Replacements in an antibody Fv against the DnaJ J domain

The target was the J domain of the chaperone protein DnaJ from Zymomonas mobilis subsp. mobilis.

Target sequence: DYYSLLEVERTADDKTIKTSYRRLAMRYHPDRNPGDSDAEERFKAISEAYDCLKDPQKRAAYDRYG

Starting Fv, numbered sequentially along each chain: VH: QVQLQESGPGLVKPSETLSLTCTVSGGSVDDGRSYWGWIRQPPGKGLEWIGSIFFHRYTKYNPSLKSRVTISVDTSKNQFSLKMNSMTAADTAVYYCARLRLFIDKISGRLARLAADYWGQGTLVTVSS VL: QSALTQPPSVSGAPGQRVAISCTGSSANIGAGNYVHWYQQLPRTAPKLLIYGNSNRPSGVPDRFSGSQSGTSASLVITGLQPEDEADYFCQSRDSSQKAAVFGTGTKVTVL

Co-folded model of the target and the binder:
Amino acid sequence: DYYSLLEVERTADDKTIKTSYRRLAMRYHPDRNPGDSDAEERFKAISEAYDCLKDPQKRAAYDRYG
Amino acid sequence: QVQLQESGPGLVKPSETLSLTCTVSGGSVDDGRSYWGWIRQPPGKGLEWIGSIFFHRYTKYNPSLKSRVTISVDTSKNQFSLKMNSMTAADTAVYYCARLRLFIDKISGRLARLAADYWGQGTLVTVSS
Amino acid sequence: QSALTQPPSVSGAPGQRVAISCTGSSANIGAGNYVHWYQQLPRTAPKLLIYGNSNRPSGVPDRFSGSQSGTSASLVITGLQPEDEADYFCQSRDSSQKAAVFGTGTKVTVL
């Protein structure tokens, strides 16, 4: 699920989610991992999770329906 | 402690499809950190990576097998599976499921590649008429 | 399939040192890809022994060590013990095939 992908609890506040996203995004960023398809996949997955959880409406829908 | 267990038929007829399932306990197939993979070993021979799946959707396959292999995840059962079409006698092997992880080289800060840190017991699959 | 070459066998007496080479190419070890090592005891599944060239997982004795230089890697066992009799495989990633590749395997015999 998106919370485990971002390494945060399901009850995490926006600041905690953003802080974890920034740390993980830097770790897997294409500039730091050129040509690495495994890092690329992780970066995409992390970005998808954050795009959902940073938006209160999308987050509420995700928590209800998955 | 993550544990992995293969299940499926031990005998497959030539040209038929192999289906194997790996049941994961002590962890989640959807944990966002692990790659779930299949590796095989023909009797008396070495190890061959078949493929892996990350986050129930990102698959990679051994180029020599890619045309006949599918790996998938069932998150509700905490399982991942291997389907391999068009089996021949050359595919007779012990099939292992495994958890693979990326790790960070603490000195350089770079990502190391996938290492298989947990393996199932293996299941022998014989292809015979 | 495999691009990494290992000697088919090595042997040593208890207490001795043995070394296992893992020779690759510029497409794998020489591309800066890390090497992992697995121990496979008779009739069992492989077990991760060394990861990231030289790191030991918890529970692996310090008599096992790994190193990498150029296009090759080495696993060294010091103080060889009877329970070390097993097959040993190296593994890396091949950048040209974008796939995991294993070594040919080395049988260690304890005399």

Every structure, gain, loss and tie described here was computed rather than measured.

Design 1. The heavy-chain replacements were F to Y at position 54 and K to S at position 60. The variant was predicted to bind more weakly than the parent sequence, here the starting Fv. In CDR-H2, F54 had rested against target E41 and R42, while K60 had formed salt bridges with target D38 and E41. The variant could not be placed reliably. Serine cannot supply that charge pairing, a plausible cost, although the added hydroxyl at position 54 may also have mattered.

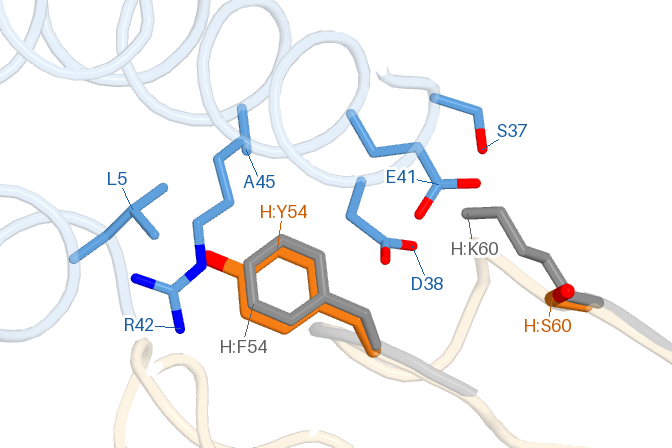
Heavy-chain F to Y at position 54 and K to S at position 60, overlaid on the parent pose near target D38, E41 and R42, with old side chains gray, new ones orange and target residues blue. Here and below, any dashes link polar atoms that lie close in one sampled model; the text goes by what most predictions agree on, which may be fewer bonds.

Design 2. The heavy chain took R to G at position 33 and K to S at position 60. Computed affinity came out behind that of the parent sequence. R33, in CDR-H1, had made a salt bridge with target E7 and used its backbone to hydrogen-bond to target R42. No dependable structure emerged, but removing two positive side chains from acidic partners was a likely cause.

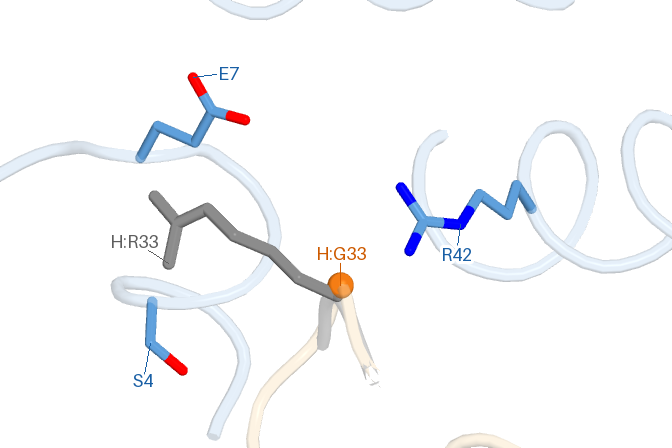
Heavy-chain R to G at position 33, overlaid on the parent pose near target E7 and R42.

Design 3. The heavy-chain replacements were F to D at position 54 and L to T at position 102. Modelled binding seemed weaker than for the parent sequence. L102, in CDR-H3, had lain against target D38 and R42. The new contacts were uncertain; aspartate at position 54 would have removed a broad ring and put negative charge near target E41.

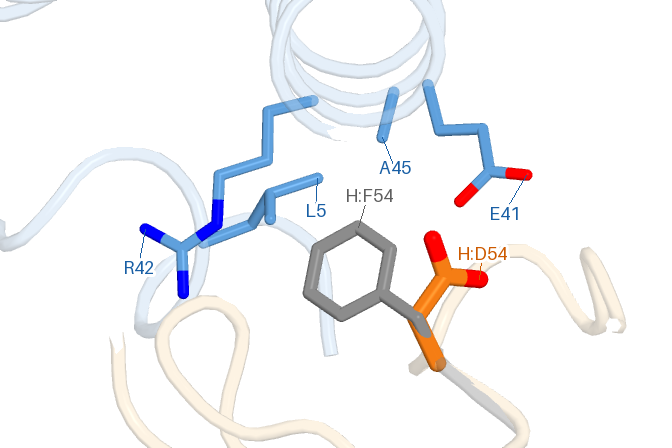
Heavy-chain F to D at position 54, overlaid on the parent pose near target E41 and R42.

Design 4. Heavy-chain F to D at position 54 was paired with L to G at position 102. The predicted annotation was affinity-reducing. Again no binding arrangement could be trusted. The shared aspartate was a suspect, but both designs also removed the leucine beside target R42, so the effects could not be separated.

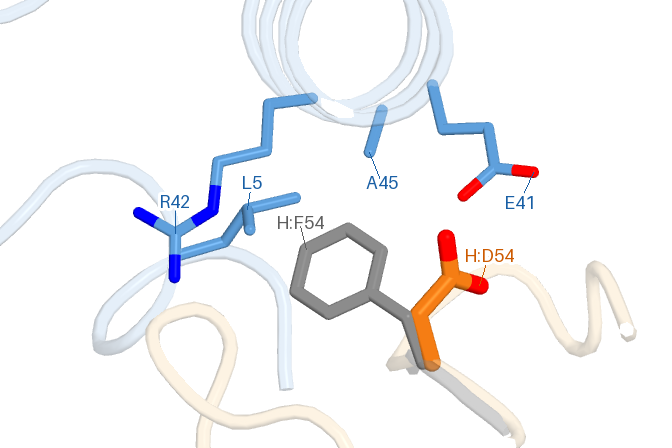
Heavy-chain F to D at position 54, overlaid on the parent pose among target L5, E41, R42 and A45.

Design 5. The heavy chain took L to E at position 102 and R to H at position 113. The bottom line was predicted binding about unchanged, and the parent sequence was kept. E102 traded leucine's packing for a salt bridge with target R42, plus a hydrogen bond and packing with target Y28. H113 lost arginine's salt bridge with target D36 but hydrogen-bonded to it and lay against both it and target D38. Heavy-chain F54 also reached target L5, and light-chain R93 paired with target D38. Gains and losses may have cancelled.

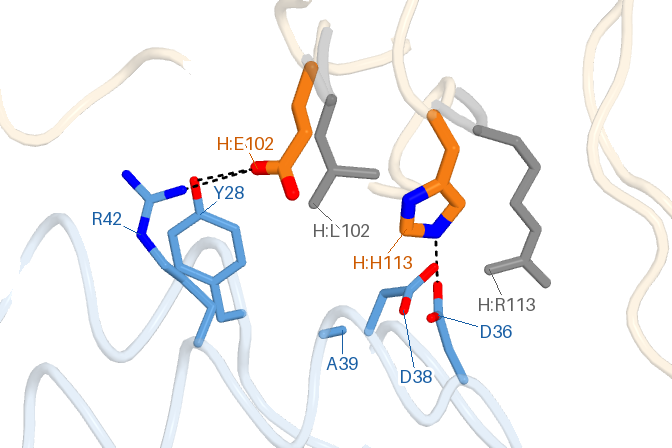
Heavy-chain L to E at position 102 and R to H at position 113, with target Y28, D36, D38 and R42.

Design 6. The heavy-chain replacements were F to Q at position 54 and F to Y at position 55. The variant was expected to show weaker binding than the parent sequence. F55 had nestled against target Y2 and L5. Making both neighbouring side chains more polar may have spoiled their packing, though no reliable model showed how.

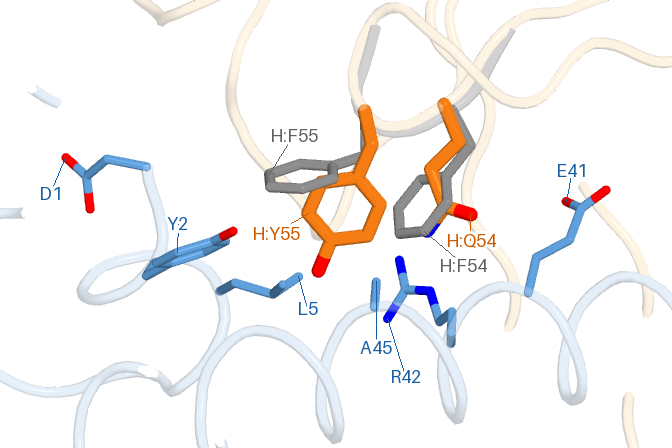
Heavy-chain F to Q at position 54 and F to Y at position 55, overlaid on the parent pose near target Y2, L5, E41 and R42.

Design 7. Heavy-chain D to T at position 31 came with light-chain R to S at position 93. Predicted affinity fell behind that of the parent sequence. D31 had only grazed target S4 and L5, and R93 had only grazed target S37. These marginal contacts did not explain the loss, and the variant's placement was uncertain.

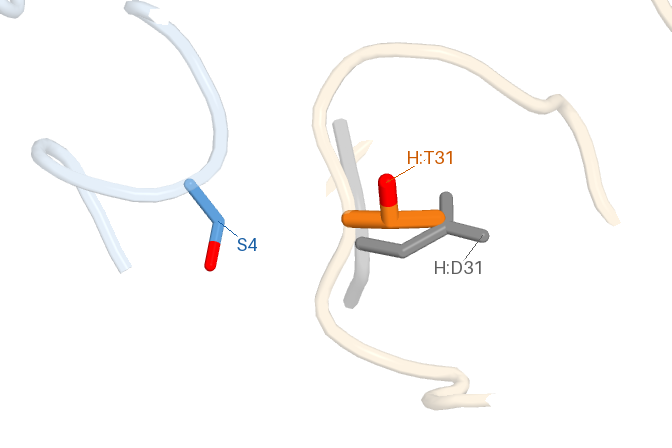
Heavy-chain D to T at position 31, with target S4.

Design 8. Heavy-chain H to R at position 56 came with light-chain K to D at position 98. Computed binding strength seemed higher than for the parent sequence, and both replacements were carried forward. Neither old residue had held a steady target contact. R56 just brushed target D1, while D98, in CDR-L3, hydrogen-bonded to target S37. A carboxylate is a good acceptor for a serine hydroxyl, so that bond may have helped, but neither replacement was tested alone.

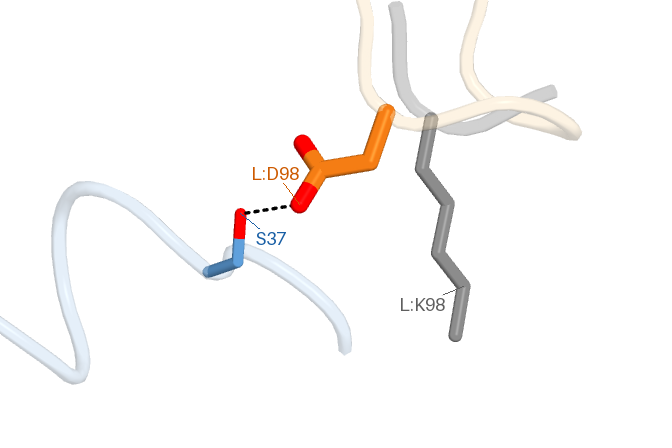
Light-chain K to D at position 98, with target S37.

Design 9. The replacements were heavy-chain G to W at position 32 and light-chain R to T at position 93. Against the new parent sequence, the computed annotation was affinity-reducing. The G32 backbone had hydrogen-bonded to target R42; W32 instead leaned on target L5. T93 lost a faint contact with target S37. Heavy-chain Y35 and L114 gained contacts with target D38, as did heavy-chain F54 with target A45, but heavy-chain D30 lost a hydrogen bond to the target D1 backbone. The bulky indole may have shifted CDR-H1 at a cost the new contacts did not repay.

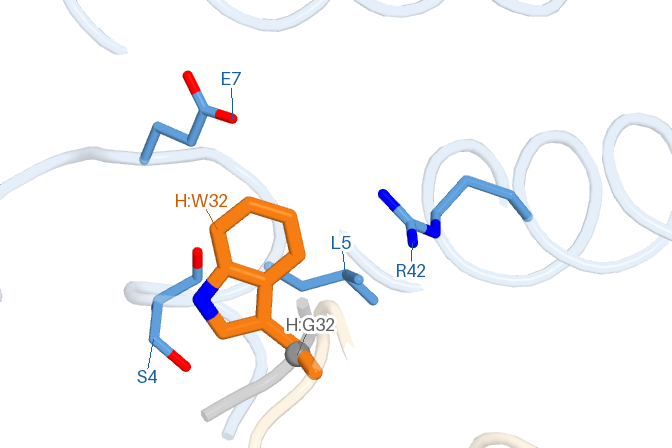
Heavy-chain G to W at position 32, with target L5 and R42.

Design 10. The heavy chain took R to Y at position 57 and Y to H at position 58. The bottom line was far poorer predicted binding. R57 had formed a salt bridge with target E48, and Y58 had lain against target E41. The new geometry was unresolved, but losing the charge and shrinking the ring probably loosened the hold on this acidic helix.

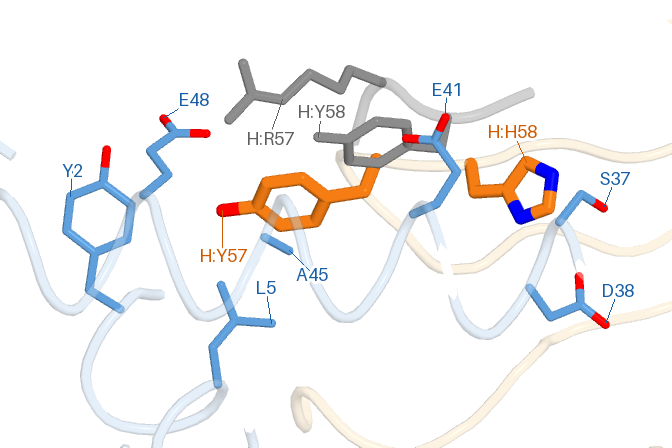
Heavy-chain R to Y at position 57 and Y to H at position 58, with target E41 and E48.

Design 11. The heavy-chain replacements were D to R at position 30, R to W at position 33, F to W at position 54 and R to N at position 57. The variant was predicted to bind far more weakly than the parent sequence. The old residues had engaged target D1, E41, R42 and E48. With no credible placement for the variant, crowding by the tryptophans and loss of the target E48 salt bridge remained only possible explanations.

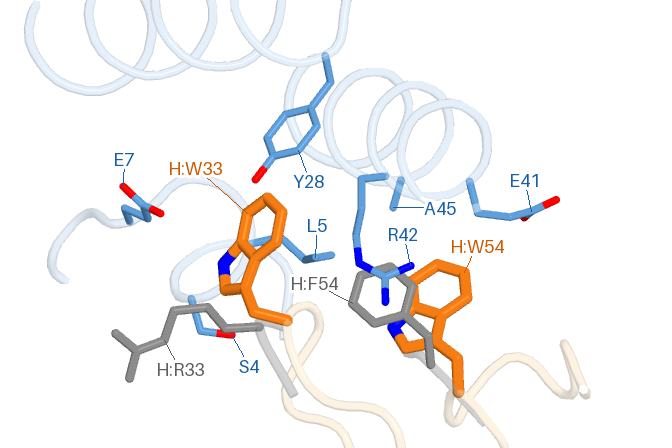
Heavy-chain R to W at position 33 and F to W at position 54, with target E7, E41 and R42.

Design 12. Heavy-chain R to T at position 33, L to Q at position 102 and F to Y at position 103 came with light-chain R to H at position 93. Modelled affinity came out ahead, and all four entered the parent sequence. T33 kept the backbone hydrogen bond to target R42, by then the only steady contact of R33. Q102 exchanged packing against target R42 for a hydrogen bond to target D36, while Y103 and H93 made no lasting target contact. Heavy-chain Y35 gained a hydrogen bond to the target D38 backbone and heavy-chain L114 settled against that residue, although heavy-chain G32 lost its bond to target R42. An amide plausibly suited this charged patch, but the credit belonged to the set.

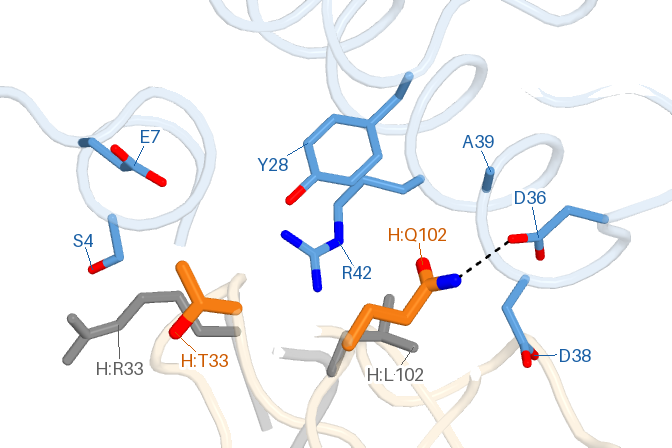
Heavy-chain L to Q at position 102 and R to T at position 33, with target D36, D38 and R42.

Design 13. The heavy chain took G to L at position 32, Y to N at position 35, F to W at position 54 and T to G at position 59. Predicted binding strength seemed far lower than for the parent sequence. Y35 had both hydrogen-bonded to and rested against target D38, and F54 had met target R42; the other two made only glancing contacts. No trustworthy complex resulted. Asparagine was probably too short to stand in for tyrosine, and the larger residues at positions 32 and 54 may have fitted poorly.

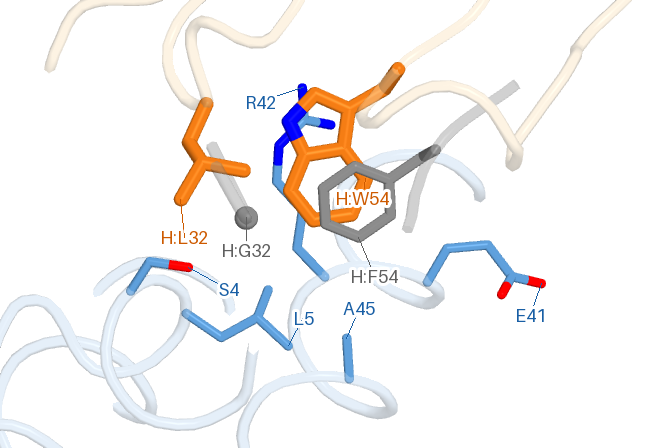
Heavy-chain F to W at position 54 and G to L at position 32, with target L5, E41 and R42.

Design 14. The heavy-chain replacements were T to G at position 33, R to M at position 57, Y to R at position 58 and K to T at position 60. The predicted annotation was strongly affinity-reducing. R57 and K60 had supplied salt bridges to target E48, D38 and E41. The new contacts could not be established, but an arginine at position 58 apparently did not make up for the lost charges, ring and threonine.

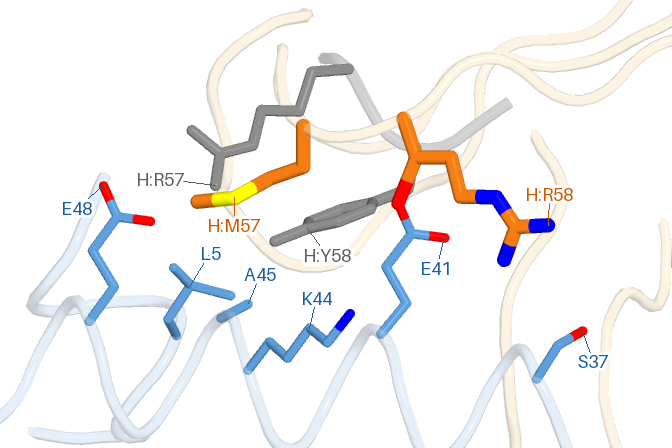
Heavy-chain Y to R at position 58 and R to M at position 57, with target E41, K44 and E48.

Design 15. The heavy chain took T to P at position 33 and F to H at position 54. The bottom line was much poorer computed binding. Both old residues had contacted target R42. Proline may have distorted the hydrogen-bonding backbone, and histidine offered a smaller, more polar ring, but the model was too uncertain to confirm either effect.

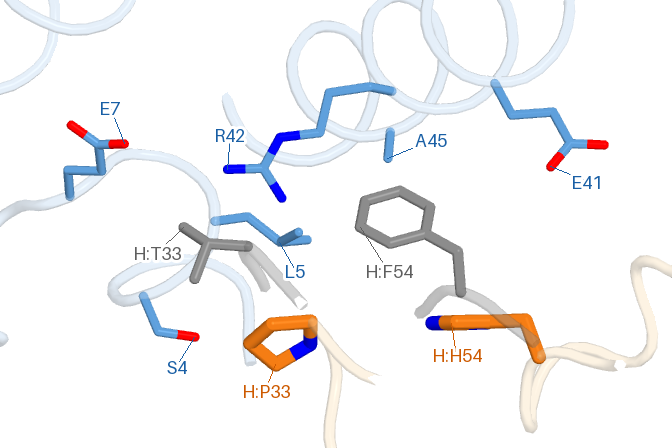
Heavy-chain F to H at position 54 and T to P at position 33, with target E41 and R42.

Design 16. The heavy-chain replacements were Y to I at position 58 and T to I at position 59. The variant was expected to bind far more weakly than the parent sequence. Y58 had pressed against target E41, which T59 only skimmed. Although no clear binding mode emerged, branched isoleucine may have been a poor substitute for the flat ring.

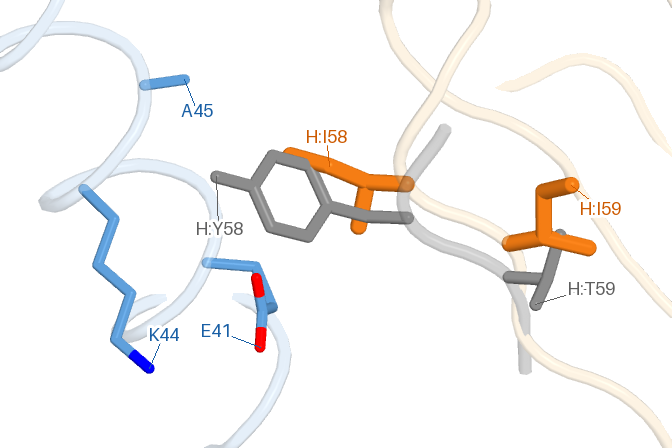
Heavy-chain Y to I at position 58 and T to I at position 59, with target E41, K44 and A45.

Design 17. The heavy chain took I to T at position 104 and I to S at position 107. Predicted affinity came out ahead of the parent sequence, and both replacements were kept. I104 had lightly touched target R27, whereas I107 and both new residues had no persistent target contact. The contacts did not explain the gain; small polar residues may simply have suited this stretch of CDR-H3.

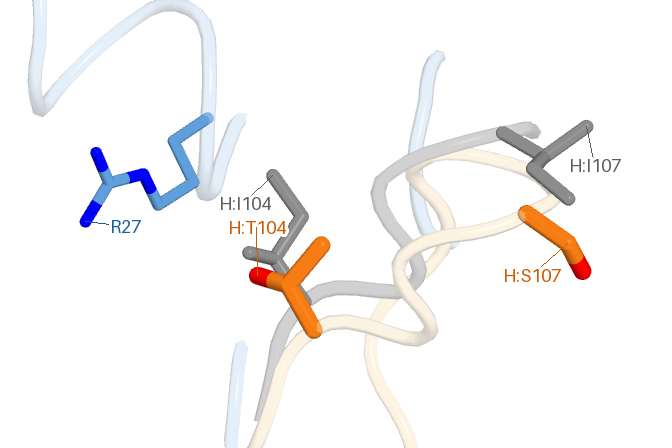
Heavy-chain I to T at position 104 and I to S at position 107, with target R27.

Design 17 was the overall best, combining its own replacements with those of designs 8 and 12. It was predicted to bind far better than the starting Fv, with moderate confidence in the modelled interface.

Final sequence: VH: QVQLQESGPGLVKPSETLSLTCTVSGGSVDDGTSYWGWIRQPPGKGLEWIGSIFFRRYTKYNPSLKSRVTISVDTSKNQFSLKMNSMTAADTAVYYCARLRQYTDKSSGRLARLAADYWGQGTLVTVSS VL: QSALTQPPSVSGAPGQRVAISCTGSSANIGAGNYVHWYQQLPRTAPKLLIYGNSNRPSGVPDRFSGSQSGTSASLVITGLQPEDEADYFCQSHDSSQDAAVFGTGTKVTVL

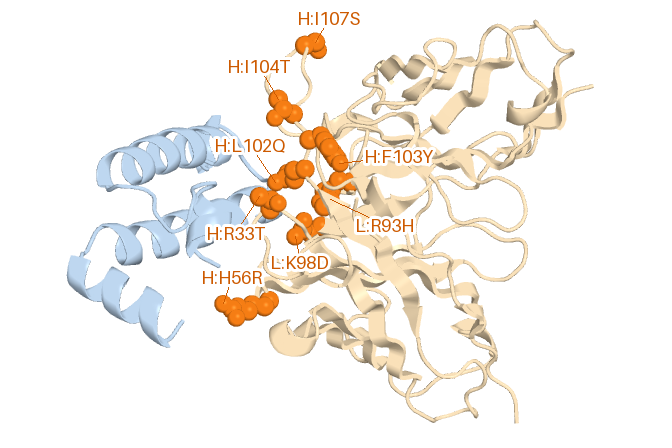
The whole final complex, with the target pale blue, the binder pale orange and side chains that differ from the start as orange spheres.

The predictions favored a binder that met the target's acidic helix with positive charges and aromatic rings. On the heavy chain, that meant R57 for target E48, K60 for target D38 and E41, F54 against target E41 and R42, and Y58 against target E41, with F55 covering target Y2 and L5 nearby. Around target D36, S37 and D38, they favored hydrogen-bonding side chains at heavy-chain Y35 and Q102 and light-chain D98, supported by the charge of heavy-chain R113 and the packing of heavy-chain L114. Heavy-chain D30 held target D1, the heavy-chain T33 backbone held target R42, and heavy-chain L111 lay against target Y28.

The predictions disfavored every design that replaced heavy-chain F54 or Y58, removed the charge at heavy-chain position 57 or 60, enlarged heavy-chain G32, or put glycine, proline or tryptophan at heavy-chain position 33. Because replacements always came in groups, each single-position preference remained an inference.